The target is an AraC-like DNA-binding protein from Advenella incenata.

Target sequence: MFRSGSEADADSTGFTNGVNPSDHCLAGRVPNKQRQARHKLYTDITLWLYLNFGEASLTGTKVAQQFHISVRTLHKLFHEFNDSATFASFLNDIRMRNARNMLRDSLLGHLSVGDIGWLCGFSDSAHFGKVFKKYHSITPGQMRNRAHGDDEPEASC

Starting minibinder sequence: MIFAQAYELLRAFVAYQAKQVSKSKLSEKDKKEARKKIKKAEEYLEEMKKLAFELNKAEGKGAEKIEKKLKATIAKIEGLMDEVAKILAKAQ

In silico complex, binder last:
Amino acid sequence: MFRSGSEADADSTGFTNGVNPSDHCLAGRVPNKQRQARHKLYTDITLWLYLNFGEASLTGTKVAQQFHISVRTLHKLFHEFNDSATFASFLNDIRMRNARNMLRDSLLGHLSVGDIGWLCGFSDSAHFGKVFKKYHSITPGQMRNRAHGDDEPEASC
Amino acid sequence: MIFAQAYELLRAFVAYQAKQVSKSKLSEKDKKEARKKIKKAEEYLEEMKKLAFELNKAEGKGAEKIEKKLKATIAKIEGLMDEVAKILAKAQ
Repeated sequence: MFRSGSEADADSTGFTNGVNPSDHCLAGRVPNKQRQARHKLYTDITLWLYLNFGEASLTGTKVAQQFHISVRTLHKLFHEFNDSATFASFLNDIRMRNARNMLRDSLLGHLSVGDIGWLCGFSDSAHFGKVFKKYHSITPGQMRNRAHGDDEPEASC
Repeated sequence: MIFAQAYELLRAFVAYQAKQVSKSKLSEKDKKEARKKIKKAEEYLEEMKKLAFELNKAEGKGAEKIEKKLKATIAKIEGLMDEVAKILAKAQ
């Protein structure tokens, strides 16, 4: 199968030229090695984020440096392969899901809400609490109390 | 990613043990011994993270070799956690 550019001839590109779906990016072209390489890079980046979300200084710049790409390229990969999430929102989602799991684990009951925030990459426990509540609709302390009972009085809000 | 969740739970458990050691009534000698083992467990956690990443990029016998090393690394972490638990038991 092929969808590459010269098959329509220049004269017959009445289907639209630079935006011609049958000629280029929108035409359902046969996946090429460049797109497959970009998809693998995107997949490697997301895997790395699942393993490294706990680093507090993890920015798009650091991730781009880790993979030897520009920040612009990083954002383009997310736009191309995950149009429901930006890089920032994807990282936040990973952090919020793991924070929930840690708060619900009774064996981690001796770790404060702030400790769990720190494990999830937050250097500011008040900021962690605000982001958590926005994402999960309840505070970290409320999440813990619903899972274990009230072991942590700081969970009043 | 089957090992990412295991990594995060082990990382949290090691952090939990570190807090238990600090709050314990253990002697300073025993606290120092426990902290040394915790530091070693943290080093193996970094190795586990790297192996988990590489496992997802490997195929065939390469993947089997990495997975075997990853499971051995997990066993080392769990052994160190058991040693810390034994030290903590001295405090009741």

Every verdict on binding here is computed from predicted structures, and neither the structures nor the outcomes are measured.

## Design 1: positions 53 and 56

The binder's second helix takes two changes, Phe53 to Glu and Asn56 to Gly. Phe53 lies against target Leu47, Trp48 and Leu51, and Asn56 against Leu47. The variant is annotated as sharply lowering predicted affinity, so the starting design remains the current lead.

Glu53 keeps target Leu51 and hydrogen-bonds to Asn52 but loses Leu47 and Trp48, while Gly56 only grazes Leu47. Uncovering this hydrophobic patch probably hurts, though the two effects cannot be separated.

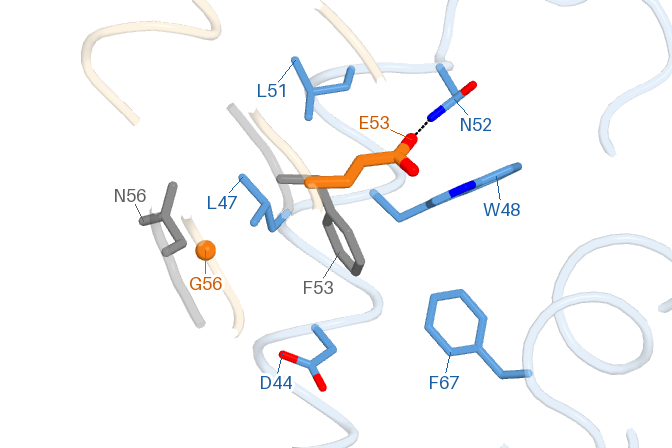
Phe53 to Glu and Asn56 to Gly, with old side chains gray, new ones orange, and target residues including Leu47, Trp48 and Leu51 blue. Only one of the repeated predictions is pictured each time, with dashes for its possible hydrogen bonds; some don't hold up in repeat predictions, and the text doesn't count them.

## Design 2: positions 19 and 49

Binder Lys19 to Ala comes with Lys49 to Ile. Lys19 forms a salt bridge with target Asp115, while Lys49 touches target Leu51, hydrogen-bonds to Asn52 and pairs with Glu55. Binding drops steeply, per model, and neither change is kept.

The binder can no longer be placed reliably, so there are no new contacts to read. Removing charged anchors from both helices is a plausible cause.

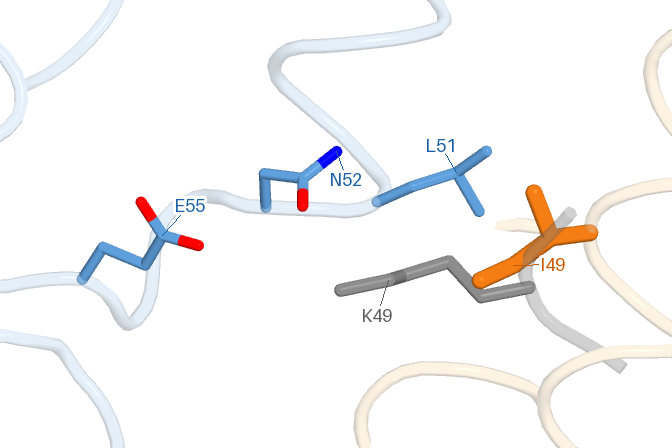
Lys49 to Ile, with target Leu51, Asn52 and Glu55.

## Design 3: positions 1 and 23

The binder changes are Met1 to Phe and Lys23 to Gly. Met1, in the N-terminal loop, rests on target Leu47 and Tyr50; Lys23, in the first helix, has no stable partner. Checked in silico, the pair looks like a downgrade and is dropped.

Phe1 keeps methionine's partners and adds target Leu51, so contacts do not explain the loss. Glycine may destabilize the helix, or the rigid ring may fit poorly.

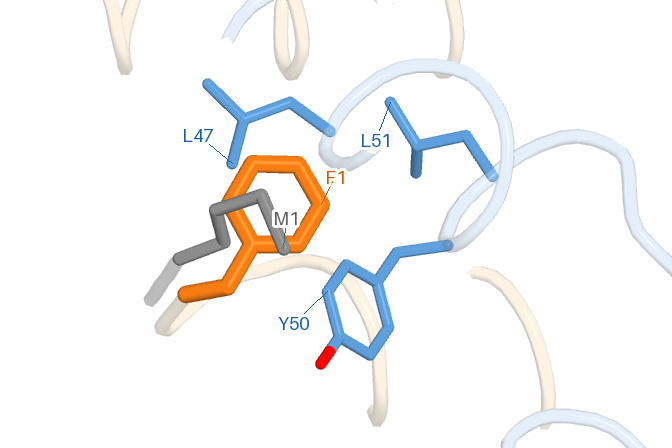
Met1 to Phe, beside target Leu47, Tyr50 and Leu51.

## Design 4: position 56

Asn56 to Gln lengthens a binder side chain that sits against target Leu47. The variant is predicted to lower affinity, and Asn56 stays.

Gln56 still touches the same leucine, leaving no evident cause. With the amide unchanged, the position may simply suit the shorter reach.

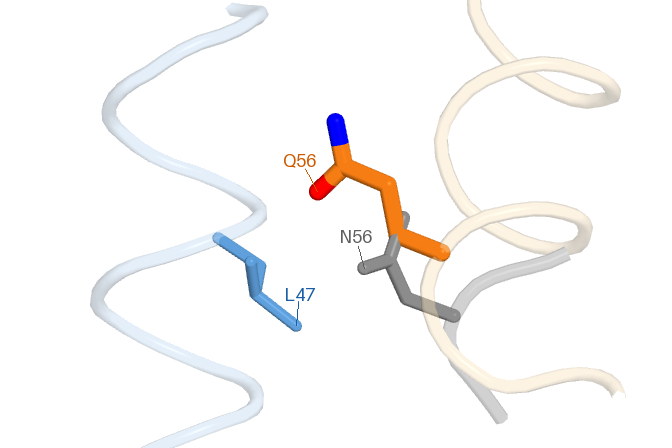
Asn56 to Gln, next to target Leu47.

## Design 5: positions 8 and 15

The binder's first helix takes Glu8 to Phe and Ala15 to Ser. Glu8 contacts target Phe53 and Met102, and Ala15 brushes target Leu119. Modelled binding falls, so the current lead stands.

Phe8 additionally reaches target Leu51 and Gly54, and Ser15 skims target Trp118 and Leu119. However, binder Arg11 loses its packing and backbone hydrogen bond with target Leu119, which may outweigh what the ring adds.

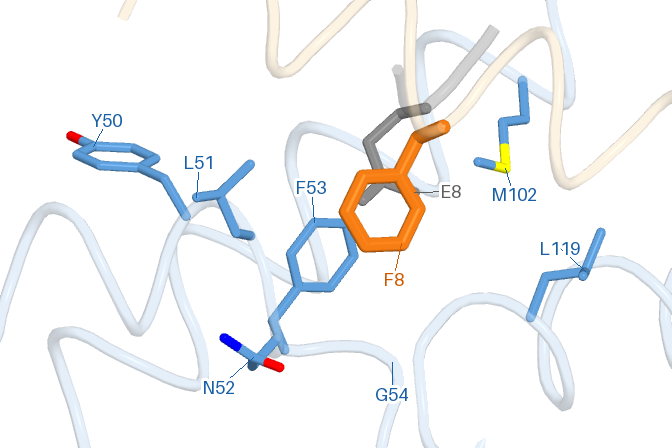
Glu8 to Phe, among target Leu51, Phe53, Gly54 and Met102.

## Design 6: position 16

Tyr16 to Asn replaces a ring on the binder's first helix that leans on target loop residues His110 and Leu111. In silico this looks like an upgrade, and it becomes the current lead.

Asn16 keeps those partners, adds target Leu108 and hydrogen-bonds to the backbone of Leu107 and His110. Binder Ala4 and Tyr7 now reach target Leu51, and binder Lys19 meets target His110. The smaller residue probably lets the helix settle closer.

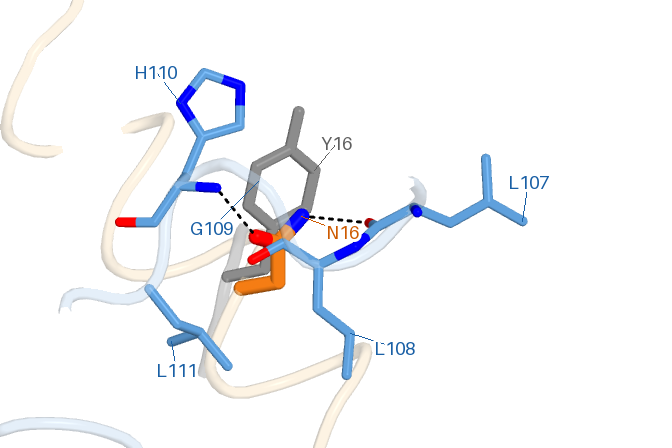
Tyr16 to Asn, at the target loop from Leu107 to Leu111.

## Design 7: positions 9 and 16

Binder Leu9 to Tyr accompanies the reversal Asn16 to Tyr. Leu9 scarcely reaches target Asp105, while Asn16 bonds to the target loop's backbone. The prediction marks the variant as affinity-lowering, and it is set aside.

Tyr9 lies on target Leu107 and Leu108, but Tyr16 lacks the backbone bonds. The binder shifts, and its Ala4 and Tyr7 leave target Leu51. This fits a penalty for bulk at 16, although Tyr9 may contribute.

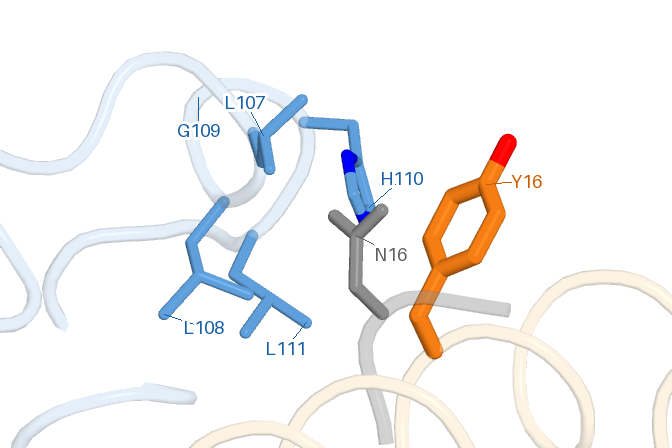
Asn16 to Tyr, with target Leu107 through Leu111.

## Design 8: positions 7 and 12

Tyr7 to Phe and Ala12 to Leu alter the binder's first helix where it touches target Leu51 and Leu108, respectively. Binding falls heavily, per model, and both are discarded.

No dependable binding arrangement emerges. Leucine may overfill the space alanine occupies, but loss of the tyrosine hydroxyl cannot be excluded.

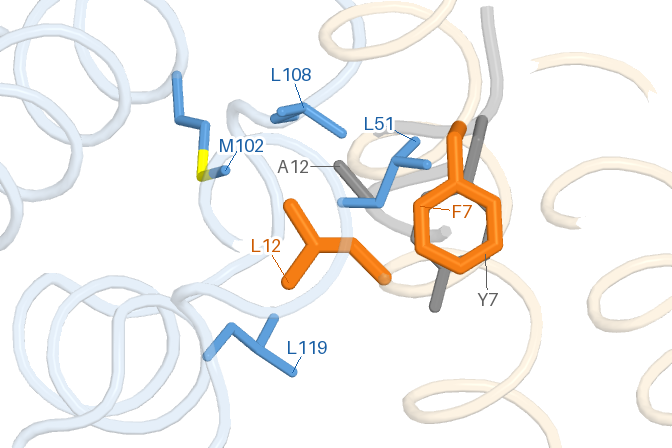
Ala12 to Leu and Tyr7 to Phe, with target Leu51, Met102, Leu108 and Leu119.

## Design 9: position 19

Lys19 to Glu reverses the charge of a binder residue that touches target His110 and pairs with Asp115. Computationally it looks like a major downgrade, so lysine stays.

Glu19 still meets target His110 but puts negative charge beside Asp115, and binder Asn16 and Lys23 lose contacts with that histidine. Trading attraction for repulsion is the likely cause, suggesting that losing Lys19 also matters in design 2.

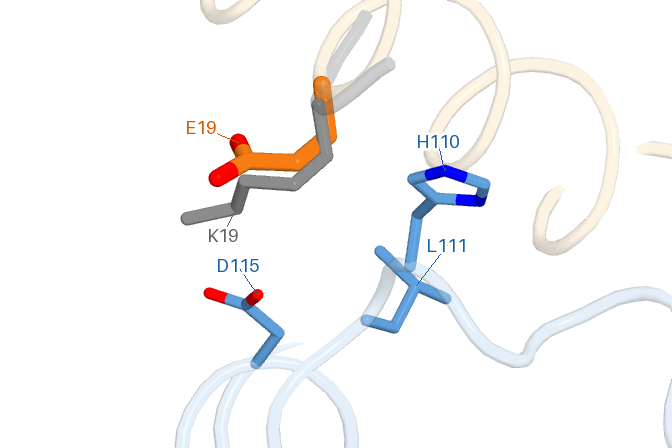
Lys19 to Glu, near target His110, Leu111 and Asp115.

## Design 10: positions 1 and 53

The binder takes Met1 to His and Phe53 to Met. Met1 touches target Leu47 and Tyr50; in the current lead, binder Phe53 contacts target Asp44, Leu47, Trp48, Leu51 and Phe67. The variant is annotated as enhancing predicted affinity, and both changes carry forward.

His1 keeps the same partners, and Met53 covers just target Leu47, Trp48 and Leu51. Binder Lys19 also gains packing against target Asp115. Flexible methionine may fit the hydrophobic patch more comfortably, but neither change is tested alone.

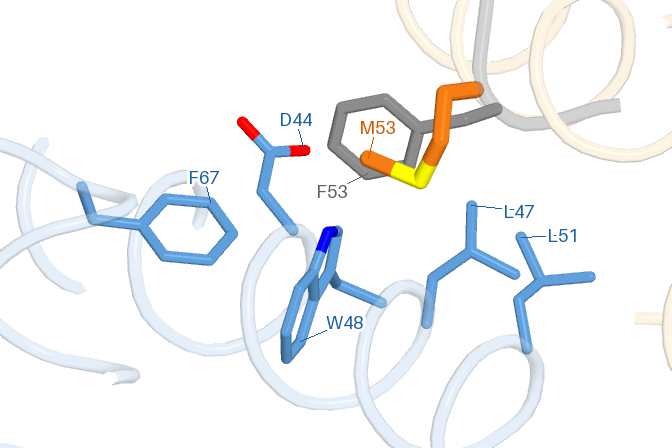
Phe53 to Met, with target Asp44, Leu47, Trp48, Leu51 and Phe67.

## Design 11: positions 8 and 57

Binder Glu8 to Gln is paired with Lys57 to Arg. Glu8 rests on target Phe53, and Lys57, on the second helix, grazes target Lys40. Binding rises, per model, making this the current lead.

Gln8 keeps target Phe53 and hydrogen-bonds to the backbone of Tyr50 and Leu51. Arg57 only brushes target Lys40, Asp44 and Phe67. An amide can donate to backbone carbonyls where a carboxylate cannot, a plausible explanation, though Arg57 may share in the gain.

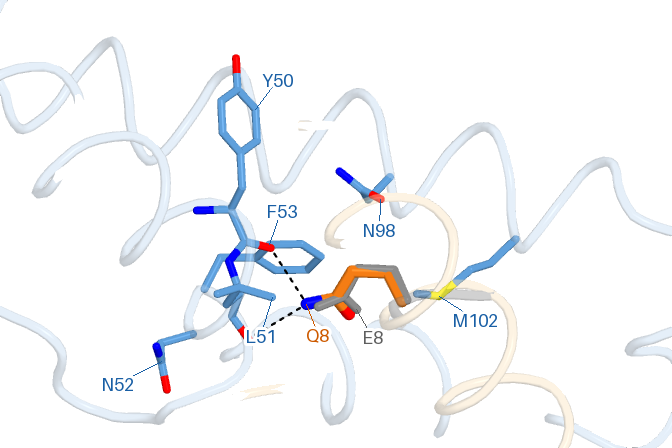
Glu8 to Gln, beside target Tyr50, Leu51 and Phe53.

## Design 12: positions 16 and 23

The binder changes are Asn16 to Ser and Lys23 to Leu. Asn16 now bonds to the backbone of target Leu107, His110 and Leu111, and Lys23 to that of His110. In silico the pair looks like a wash, and the current lead is unchanged.

Ser16 touches only target Leu111, and Leu23 has no lasting contact. Binder Lys19 gains a bond to target His110's backbone, perhaps compensating. Small size at 16 may matter more than asparagine's particular bonds.

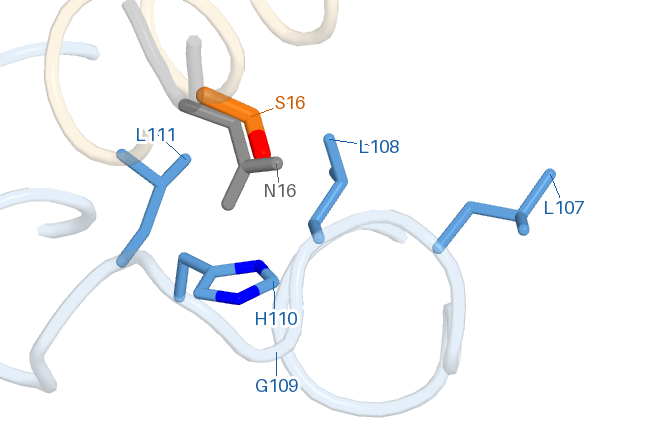
Asn16 to Ser, along target Leu107 through Leu111.

## Design 13: positions 7 and 28

Binder Tyr7 to Val comes with Glu28 to Lys. Tyr7 lies against target Leu51, while Glu28, on the second helix, has no consistent target partner. The variant is predicted to preserve affinity and is not adopted.

Val7 still reaches target Leu51, and Lys28 remains unengaged. A smaller hydrophobic group seems sufficient at 7.

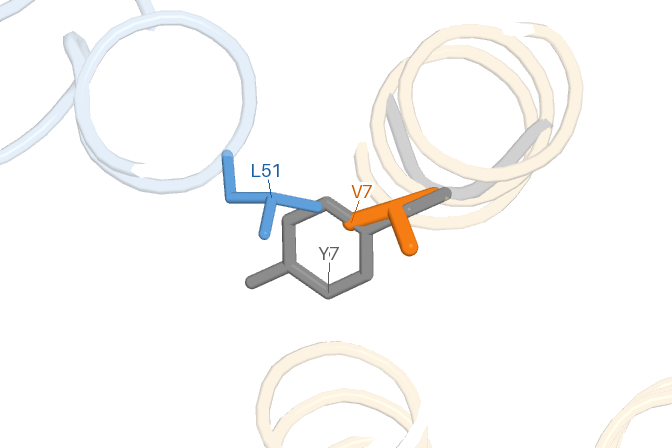
Tyr7 to Val, next to target Leu51.

## Design 14: positions 13 and 49

The binder takes Phe13 to Arg and Lys49 to Met. Phe13, on the first helix, covers target Leu107 and Leu108; Lys49 touches target Leu51 and bonds to Asn52. Modelled binding holds roughly steady, so the current lead stays.

Arg13 keeps both leucines and adds a salt bridge to target Asp105. Met49 retains target Leu51 without the hydrogen bond. Long side chains apparently preserve the packing, though a gain and a loss could be cancelling.

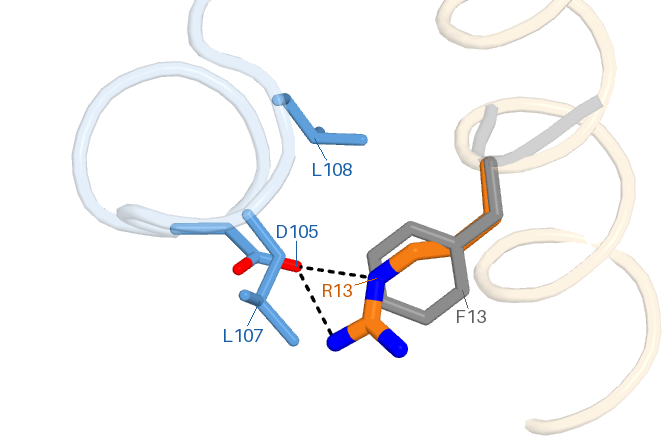
Phe13 to Arg, with target Asp105, Leu107 and Leu108.

## Design 15: positions 8 and 53

Binder Gln8 to Leu joins the reversal Met53 to Phe. Gln8 bonds to the backbone of target Tyr50 and Leu51 and touches target Phe53; Met53 covers target Leu47, Trp48 and Leu51. Checked in silico, this looks like a severe downgrade and is not kept.

Both replacements keep their packing partners, but Leu8 cannot make the hydrogen bonds. Binder His1 loses target Leu47, binder Asn56 loses a bond to target Asp44, and binder Arg57 nears the like charge of target Lys40. Lost polar anchoring and a bulkier ring may both contribute.

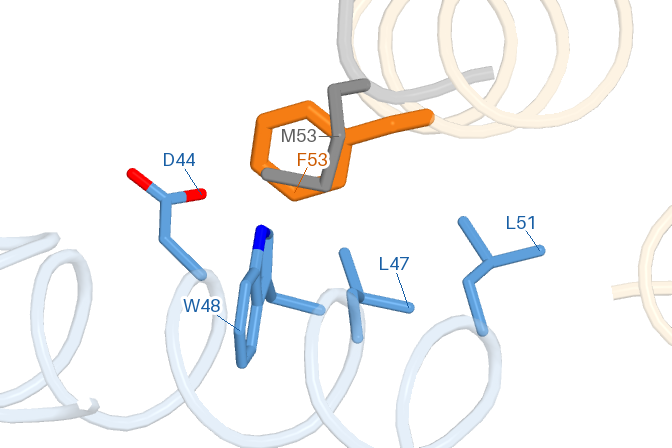
Met53 to Phe, with target Asp44, Leu47, Trp48 and Leu51.

## The resulting binder

Design 11 is the best overall, with a confidently modelled interface and far better predicted binding than the start. It carries Met1 to His, Glu8 to Gln, Tyr16 to Asn, Phe53 to Met and Lys57 to Arg.

Final sequence: HIFAQAYQLLRAFVANQAKQVSKSKLSEKDKKEARKKIKKAEEYLEEMKKLAMELNRAEGKGAEKIEKKLKATIAKIEGLMDEVAKILAKAQ

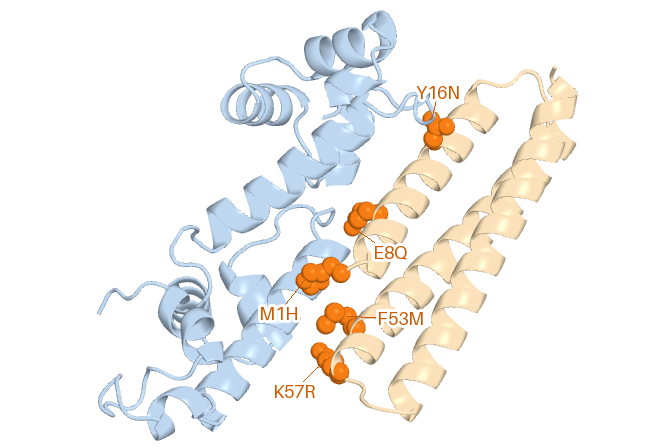
The final complex, with the target pale blue, the binder pale orange and side chains that differ from the start as orange spheres.

The predictions favor a binder that spans two hydrophobic areas of the target and anchors itself with polar groups. Around target Leu47, Trp48 and Leu51, they favor a flexible hydrophobic residue at binder 53, Asn at 56, and Gln at 8 to bond with the target's backbone. Support for Met53 and Gln8 comes from paired changes, alongside His1 and Arg57. Binder 7 and 49 appear to accept other side chains that keep touching target Leu51.

Along target Leu107 to Leu119, the predictions favor a small polar residue at binder 16 and a positive charge at 19 facing target Asp115, both supported by single changes. Binder Arg11 holds target Leu119, Ala12 fits against target Met102 and Leu108, and either Phe or Arg at 13 covers the loop's leucines.

The predictions argue most directly against negative charge at binder 19, a bulky ring at 16 and a longer amide at 56. Paired changes also caution against enlarging Ala12, placing a hydrophobic residue at 8, putting an acid at 53 or introducing glycine into the helices.